Biochemist: How does a binder cover a surface that mixes greasy leucines, alanines and phenylalanines with charged side chains that are costly to strip of water? That is the problem at this site on bacterial 4a-hydroxytetrahydrobiopterin dehydratase.

The target sequence is MSWIEKDGALEREFKFRDFSEAWAFMSRVALLAEAQDHHPEWSNVYNCVSIRLTTHDAGGLTDKDRKLAEAIDAL

The starting nanobody is QVQLVESGGGLVQPGGSLRLSCVASGFDTDTFSLAAMGWFRQAPGKEREGLSRIDGIDPSITSYSDSVKGRFTISRDNAKNTVYLQMNSLKPEDTAVYYCARIRSFYLEPDDDPLWGQGTQVTVSS

Computed backbone of the complex, before any changes:
Amino acid sequence: MSWIEKDGALEREFKFRDFSEAWAFMSRVALLAEAQDHHPEWSNVYNCVSIRLTTHDAGGLTDKDRKLAEAIDAL
Amino acid sequence: QVQLVESGGGLVQPGGSLRLSCVASGFDTDTFSLAAMGWFRQAPGKEREGLSRIDGIDPSITSYSDSVKGRFTISRDNAKNTVYLQMNSLKPEDTAVYYCARIRSFYLEPDDDPLWGQGTQVTVSS
């Protein structure tokens, strides 16, 4: 499933076997976000992680959003 | 689009060795090193079986199924966007089509959005 562009943001959901896998994924996303100095809006319910990427300063999408999305996709 | 291409399969005698390669293309610059990669196999009439996983961020983290532990070794070369499977002490039971895959699961199971290569045939027979 790819990212959906919606209301000036990129959105994607990820589903895992259990919470441990979801948390491991989230932990790596957090490290990527910190390394890129660009952080997602996101939530987690058990094995599902919802991620929304946007650049608040710009009021919409920038290359920072796309770069972080690419790195997340590779995880 | 990310594509995975396996090579290195063939016919080998029991007790022999083969080294499989999986070349990844279509990853954005430097993102192959983030992807955990794995090897699966499928013998005729059987379900695809997870064999091994190598972590992307820390390639020293590897795992193996019990059926291949001690005989197979997974490795990667991120500069070449390549994952390897060194297969030693091959048995007729190892005869299968071998696939590489991006794999997020720690349980050697396919992702919910699986990315497969085309496969390479390994045949172990006397």

Structural biologist: Every structure and outcome here is a computational prediction, and none comes from an assay. Numbering is sequential along each chain, with no antibody scheme.

Biochemist: Take R104I. The binder's Arg104, in CDR3, sits near target Arg12, rests against Phe16 and Leu75, and hydrogen-bonds to the backbone of Asp73 and Leu75. What happens?

Structural biologist: Predicted binding is reduced. Isoleucine cannot be placed reliably, so its contacts are unknown, but its side chain cannot donate those hydrogen bonds, which may explain the loss.

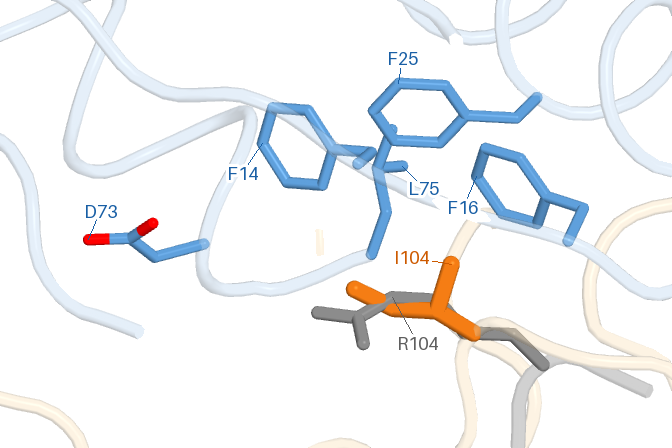
R104I beside target Phe16, Asp73 and Leu75, with the old side chain gray, the new one orange and target residues blue. Each close-up shows one of several predicted models, with close polar atoms joined by dashes; the text counts only contacts that most of the models share.

Biochemist: In CDR2, Ile57 lies against target Arg28. What about I57L?

Structural biologist: Predicted binding is essentially unchanged, so isoleucine stays. Leucine also lies against Arg28 and seems an adequate substitute, although binder Phe27 loses contact with target Ala74.

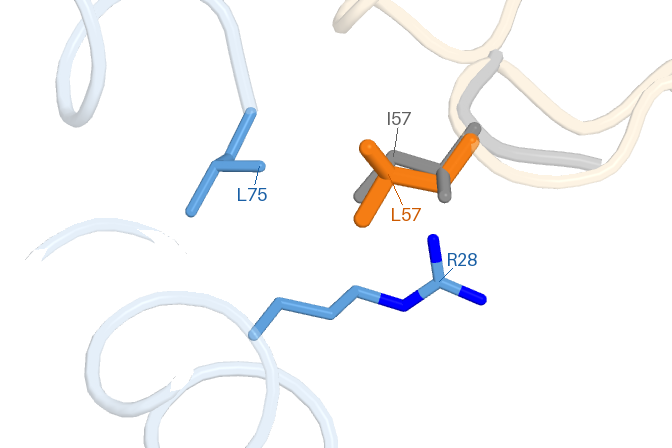
I57L with target Arg28 and Leu75.

Biochemist: Ala36 in CDR1 has no steady contact with the target. How does A36N fare?

Structural biologist: Predicted affinity increases greatly, making this the best design so far. Asn36 only grazes target Arg28, but its neighbours rearrange. Binder Leu34 trades target Ala71 and Ala74 for Leu31 and a backbone hydrogen bond to Arg28. Binder Thr31 reaches target Leu32, and binder Asp28 no longer sits near the like charge of target Glu70. The benefit probably comes indirectly, through loop shape.

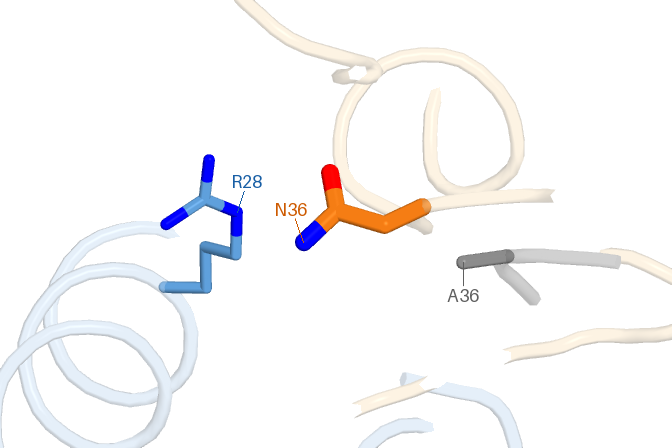
A36N with target Arg28.

Biochemist: With Asn36 carried forward, what does D55Q do? Binder Asp55 forms a salt bridge with target Arg28.

Structural biologist: That variant underperforms badly in silico, and no reliable bound arrangement emerges. Glutamine is neutral and longer, so losing the charge pair is the likely cause.

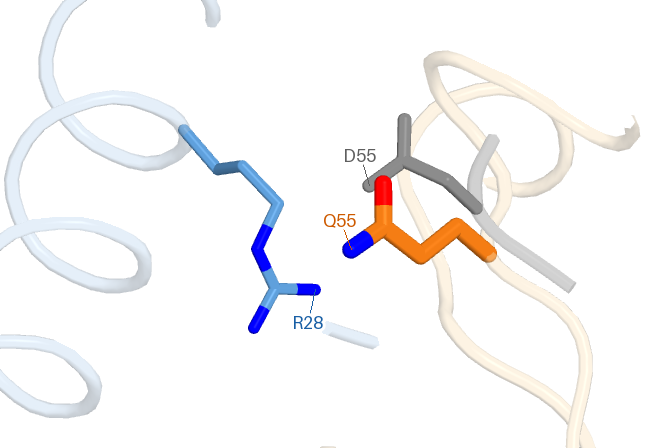
D55Q with target Arg28.

Biochemist: And I57Q, replacing the isoleucine against that same arginine?

Structural biologist: Predicted affinity decreases sharply. Glutamine hardly reaches target Arg28, the binder's Asp55 salt bridge disappears, and CDR1 loses contacts with target Leu31 and Leu32. Since leucine is tolerated, a nonpolar side chain here may hold the arginine in position.

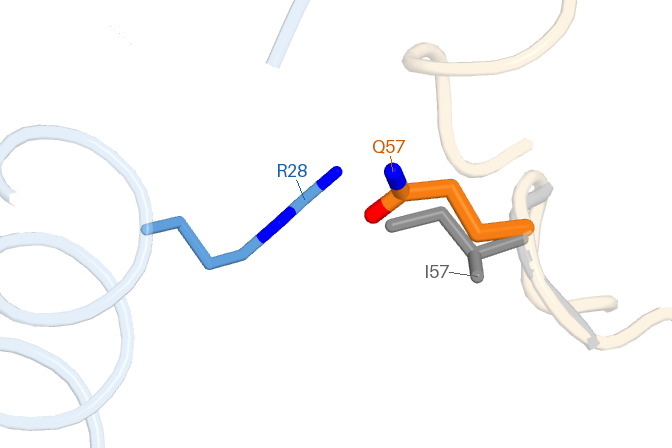
I57Q with target Arg28, the old binder superimposed on the new pose.

Biochemist: What about R104L, at the binder arginine that hydrogen-bonds to the backbone of target Asp73 and Leu75?

Structural biologist: Predicted binding is greatly reduced, with no dependable placement for leucine. Taken with isoleucine, this suggests that nonpolar bulk cannot replace arginine's reach and hydrogen bonding.

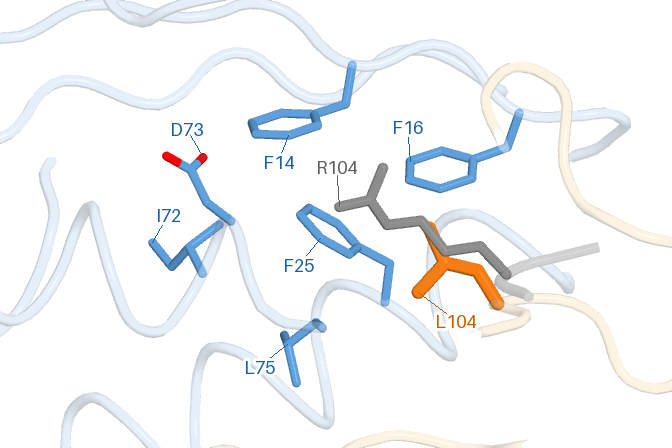
R104L among target Phe14, Phe16, Phe25, Asp73 and Leu75.

Biochemist: Asp30 in CDR1 has no consistent partner on the target. What comes of D30F?

Structural biologist: Predicted binding is improved, and Phe30 joins Asn36 in the best design so far. The ring settles against target Leu31, Leu32 and Ala35, while binder Leu34 gains target Leu75. Burying that nonpolar helical patch plausibly supplies the gain.

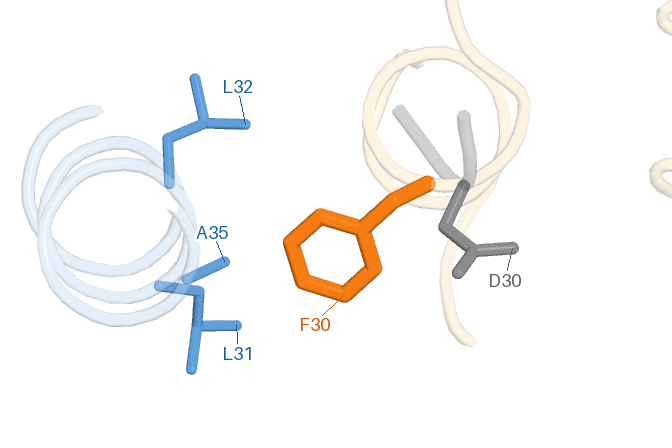
D30F with target Leu31, Leu32 and Ala35.

Biochemist: E109D shortens the CDR3 acid that pairs with target Arg17. Does that matter?

Structural biologist: Predicted affinity decreases steeply. Yet Asp109 keeps the salt bridge, and binder Asp112 adds one to the same arginine. Binder Arg104 loses contact with target Phe25, so the shorter link may tug the loop, but the contacts don't explain so large a drop.

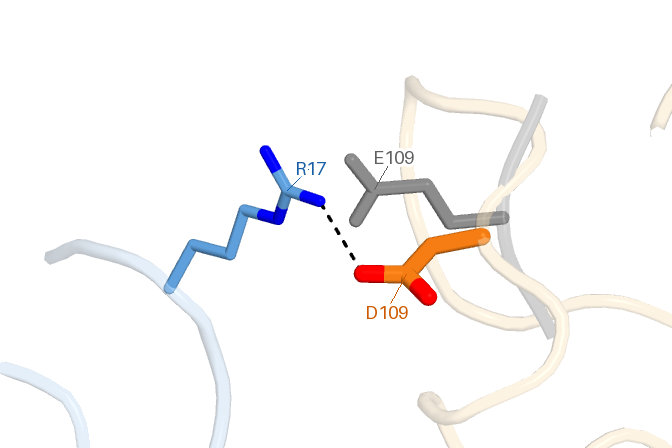
E109D with target Arg17.

Biochemist: Binder Thr31 touches target Leu32 and Ala71. What if T31V swaps its hydroxyl for a methyl?

Structural biologist: The two perform about equally in silico, and threonine remains. Valine keeps target Ala71 and exchanges Leu32 for Ala74, apparently an even trade.

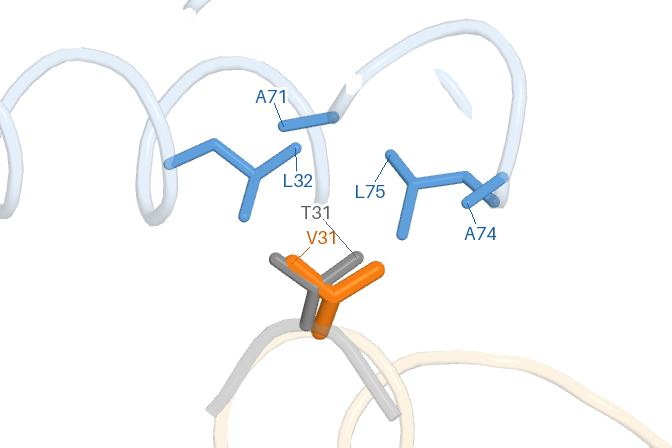
T31V with target Leu32, Ala71, Ala74 and Leu75.

Biochemist: F30W enlarges the ring covering target Leu31, Leu32 and Ala35. How does that compare?

Structural biologist: It underperforms the best design so far in silico. Tryptophan retains only target Ala35, perhaps because it is too large to sit against the leucines.

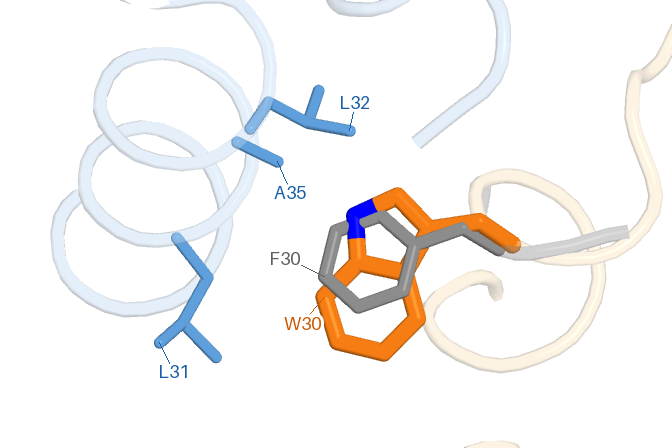
F30W with target Leu31, Leu32 and Ala35.

Biochemist: And T31F, putting a ring where threonine meets target Leu32 and Ala71?

Structural biologist: Predicted binding is reduced. Phenylalanine keeps both and adds target Ala74 and Leu75. However, binder Phe30 loses target Leu32, and binder Leu34 and Arg104 lose target Leu75. The ring seems to displace its neighbours.

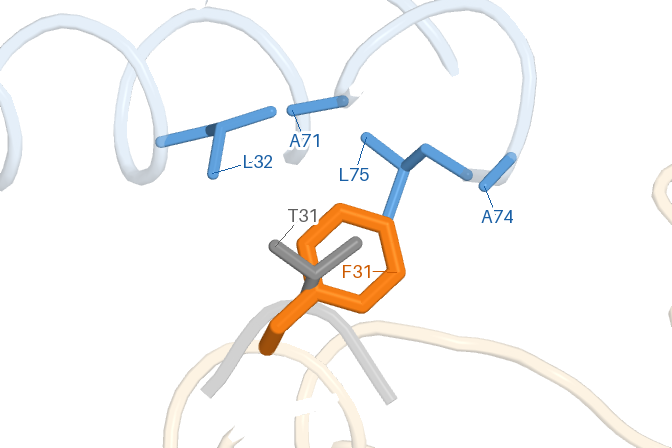
T31F with target Leu32, Ala71, Ala74 and Leu75.

Biochemist: The binder's own Ala35 lightly brushes target Ala74 and Leu75. What does A35Q give?

Structural biologist: A large decrease in predicted affinity. Glutamine contacts target Ala74 and hydrogen-bonds to its backbone, so the contacts offer no explanation. Fitting a longer polar group there may cost more than the bond returns.

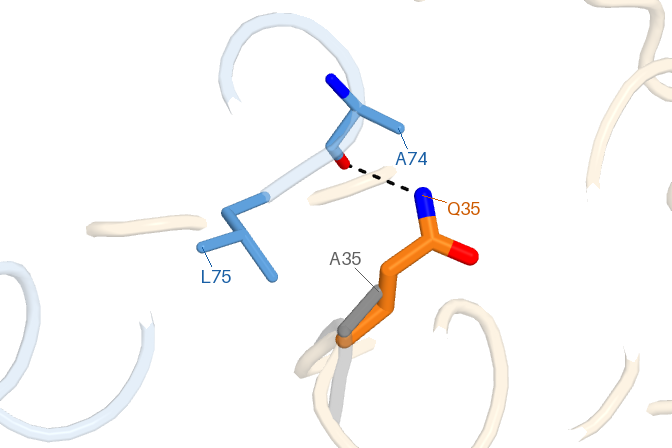
A35Q with target Ala74 and Leu75.

Biochemist: Asp113 in CDR3 makes a salt bridge with target Arg12. What about D113E?

Structural biologist: Predicted affinity decreases. Glutamate preserves the bridge and adds a hydrogen bond to the backbone of target Met1. The cause is unclear, though a more flexible side chain may cost more to immobilize.

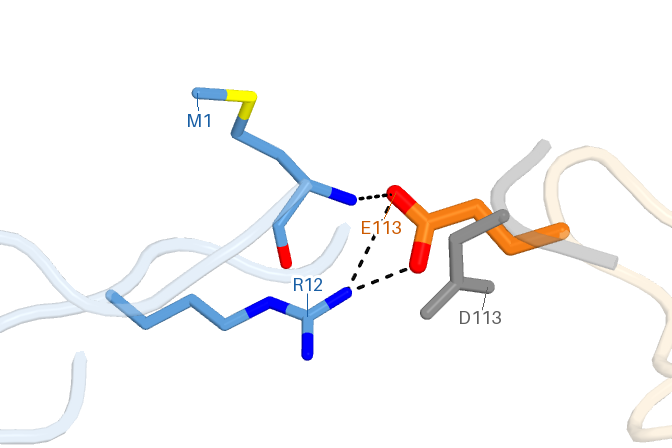
D113E with target Met1 and Arg12.

Biochemist: Back at the threonine beside target Leu32 and Ala71, how does T31Y do?

Structural biologist: It underperforms by a wide margin in silico. Tyrosine touches target Leu32, Ala71 and Ala74 and hydrogen-bonds to Gln36. Meanwhile binder Phe30 loses target Leu31, and binder Glu109 loses its bridge to target Arg17. As with phenylalanine, bulk here appears to disturb other contacts.

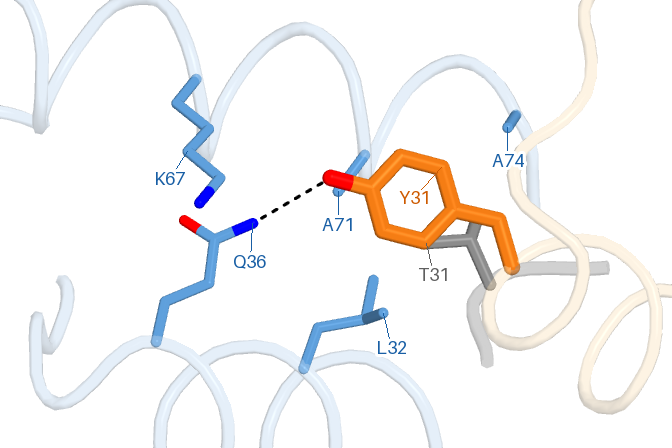
T31Y with target Leu32, Gln36, Ala71 and Ala74.

Biochemist: Tyr107 in CDR3 leans on target Arg17. What follows from Y107E?

Structural biologist: Predicted binding is about unchanged, so tyrosine is retained. Glutamate still lies against Arg17 and adds a salt bridge, whose benefit may be offset by shedding water and losing the ring.

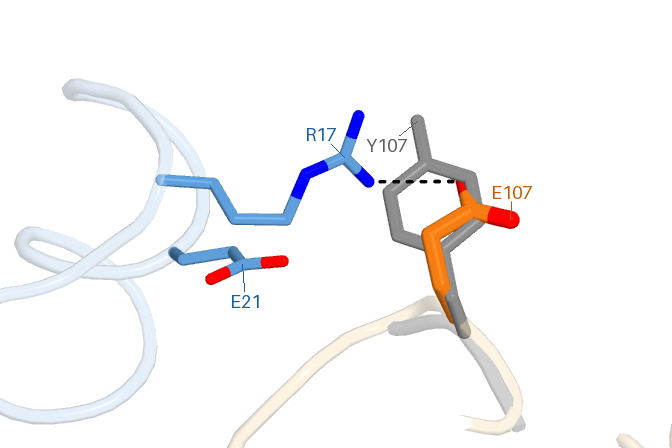
Y107E with target Arg17 and Glu21.

Biochemist: Binder Asp112 makes only glancing contact with target Lys15. And D112A?

Structural biologist: Predicted affinity holds roughly level, and the change is not kept. Alanine has no steady target contact, suggesting that this position contributes little.

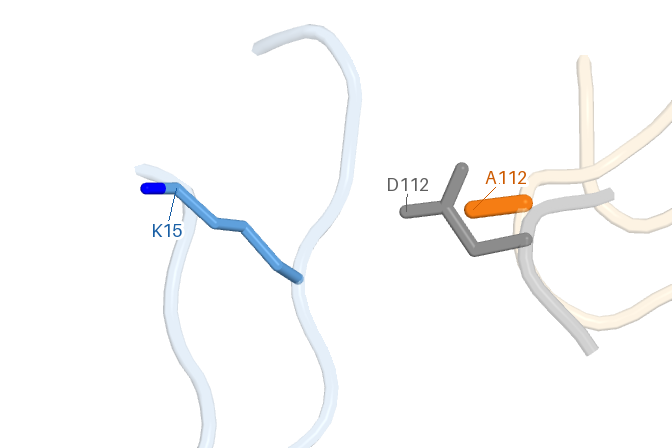
D112A with target Lys15.

Biochemist: Phe27 in CDR1 rests on target Ala74. What is the effect of F27V?

Structural biologist: This variant outperforms the best design so far in silico and replaces it. Valine scarcely touches Ala74, while binder Gln1 gains a backbone hydrogen bond to target Glu70. The smaller side chain may let the binder's amino terminus settle closer.

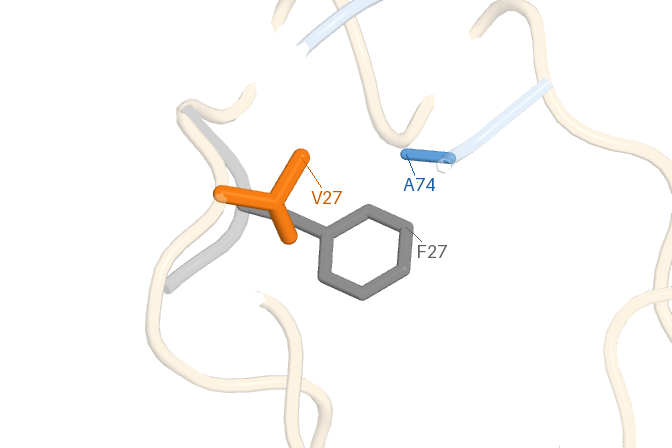
F27V with target Ala74.

Biochemist: Which design comes out best overall?

Structural biologist: The one carrying F27V+D30F+A36N. Its predicted binding is greatly improved over the start, and its interface is modelled with confidence.

Its sequence is QVQLVESGGGLVQPGGSLRLSCVASGVDTFTFSLANMGWFRQAPGKEREGLSRIDGIDPSITSYSDSVKGRFTISRDNAKNTVYLQMNSLKPEDTAVYYCARIRSFYLEPDDDPLWGQGTQVTVSS

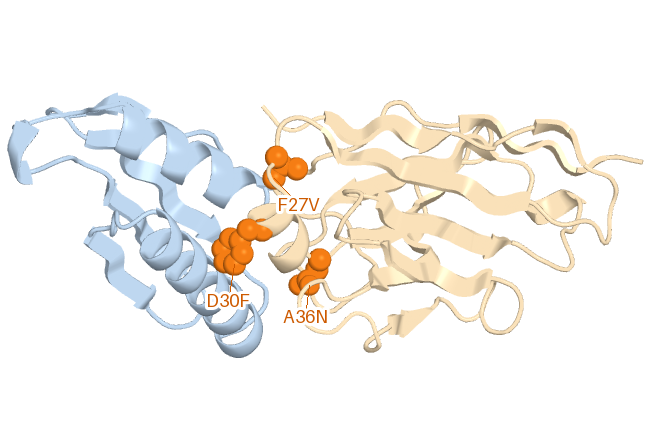
The final complex, with the target pale blue, the binder pale orange and side chains that differ from the start as orange spheres.

Biochemist: So what does this target want from a binder?

Structural biologist: The predictions favor well-sized nonpolar groups alongside precisely placed charges. In CDR1, that means Phe30 on the target's Leu31, Leu32 and Ala35 patch, with binder Leu34 alongside. They also favor threonine or valine at binder position 31, alanine at 35, and Val27 and Asn36, both of which seem to help indirectly.

In CDR2, target Arg28 is best met by Asp55, with isoleucine or leucine at 57. In CDR3, Arg104 reaches the target's phenylalanines and, like binder Arg102, hydrogen-bonds to the backbone of target Asp73 and Leu75. Binder Glu109 and Asp113 pair with target Arg17 and Arg12, respectively. Binder Ser105 and Phe106 engage target Glu21, though no variant tests them, while positions 107 and 112 tolerate the changes tried.

The predictions argue against aromatic rings at binder position 31, tryptophan at 30, glutamine at 35, 55 or 57, aliphatic replacements for Arg104, and altering the length of the acids at 109 and 113. An added contact alone does not ensure better predicted binding, especially when neighbouring residues lose theirs.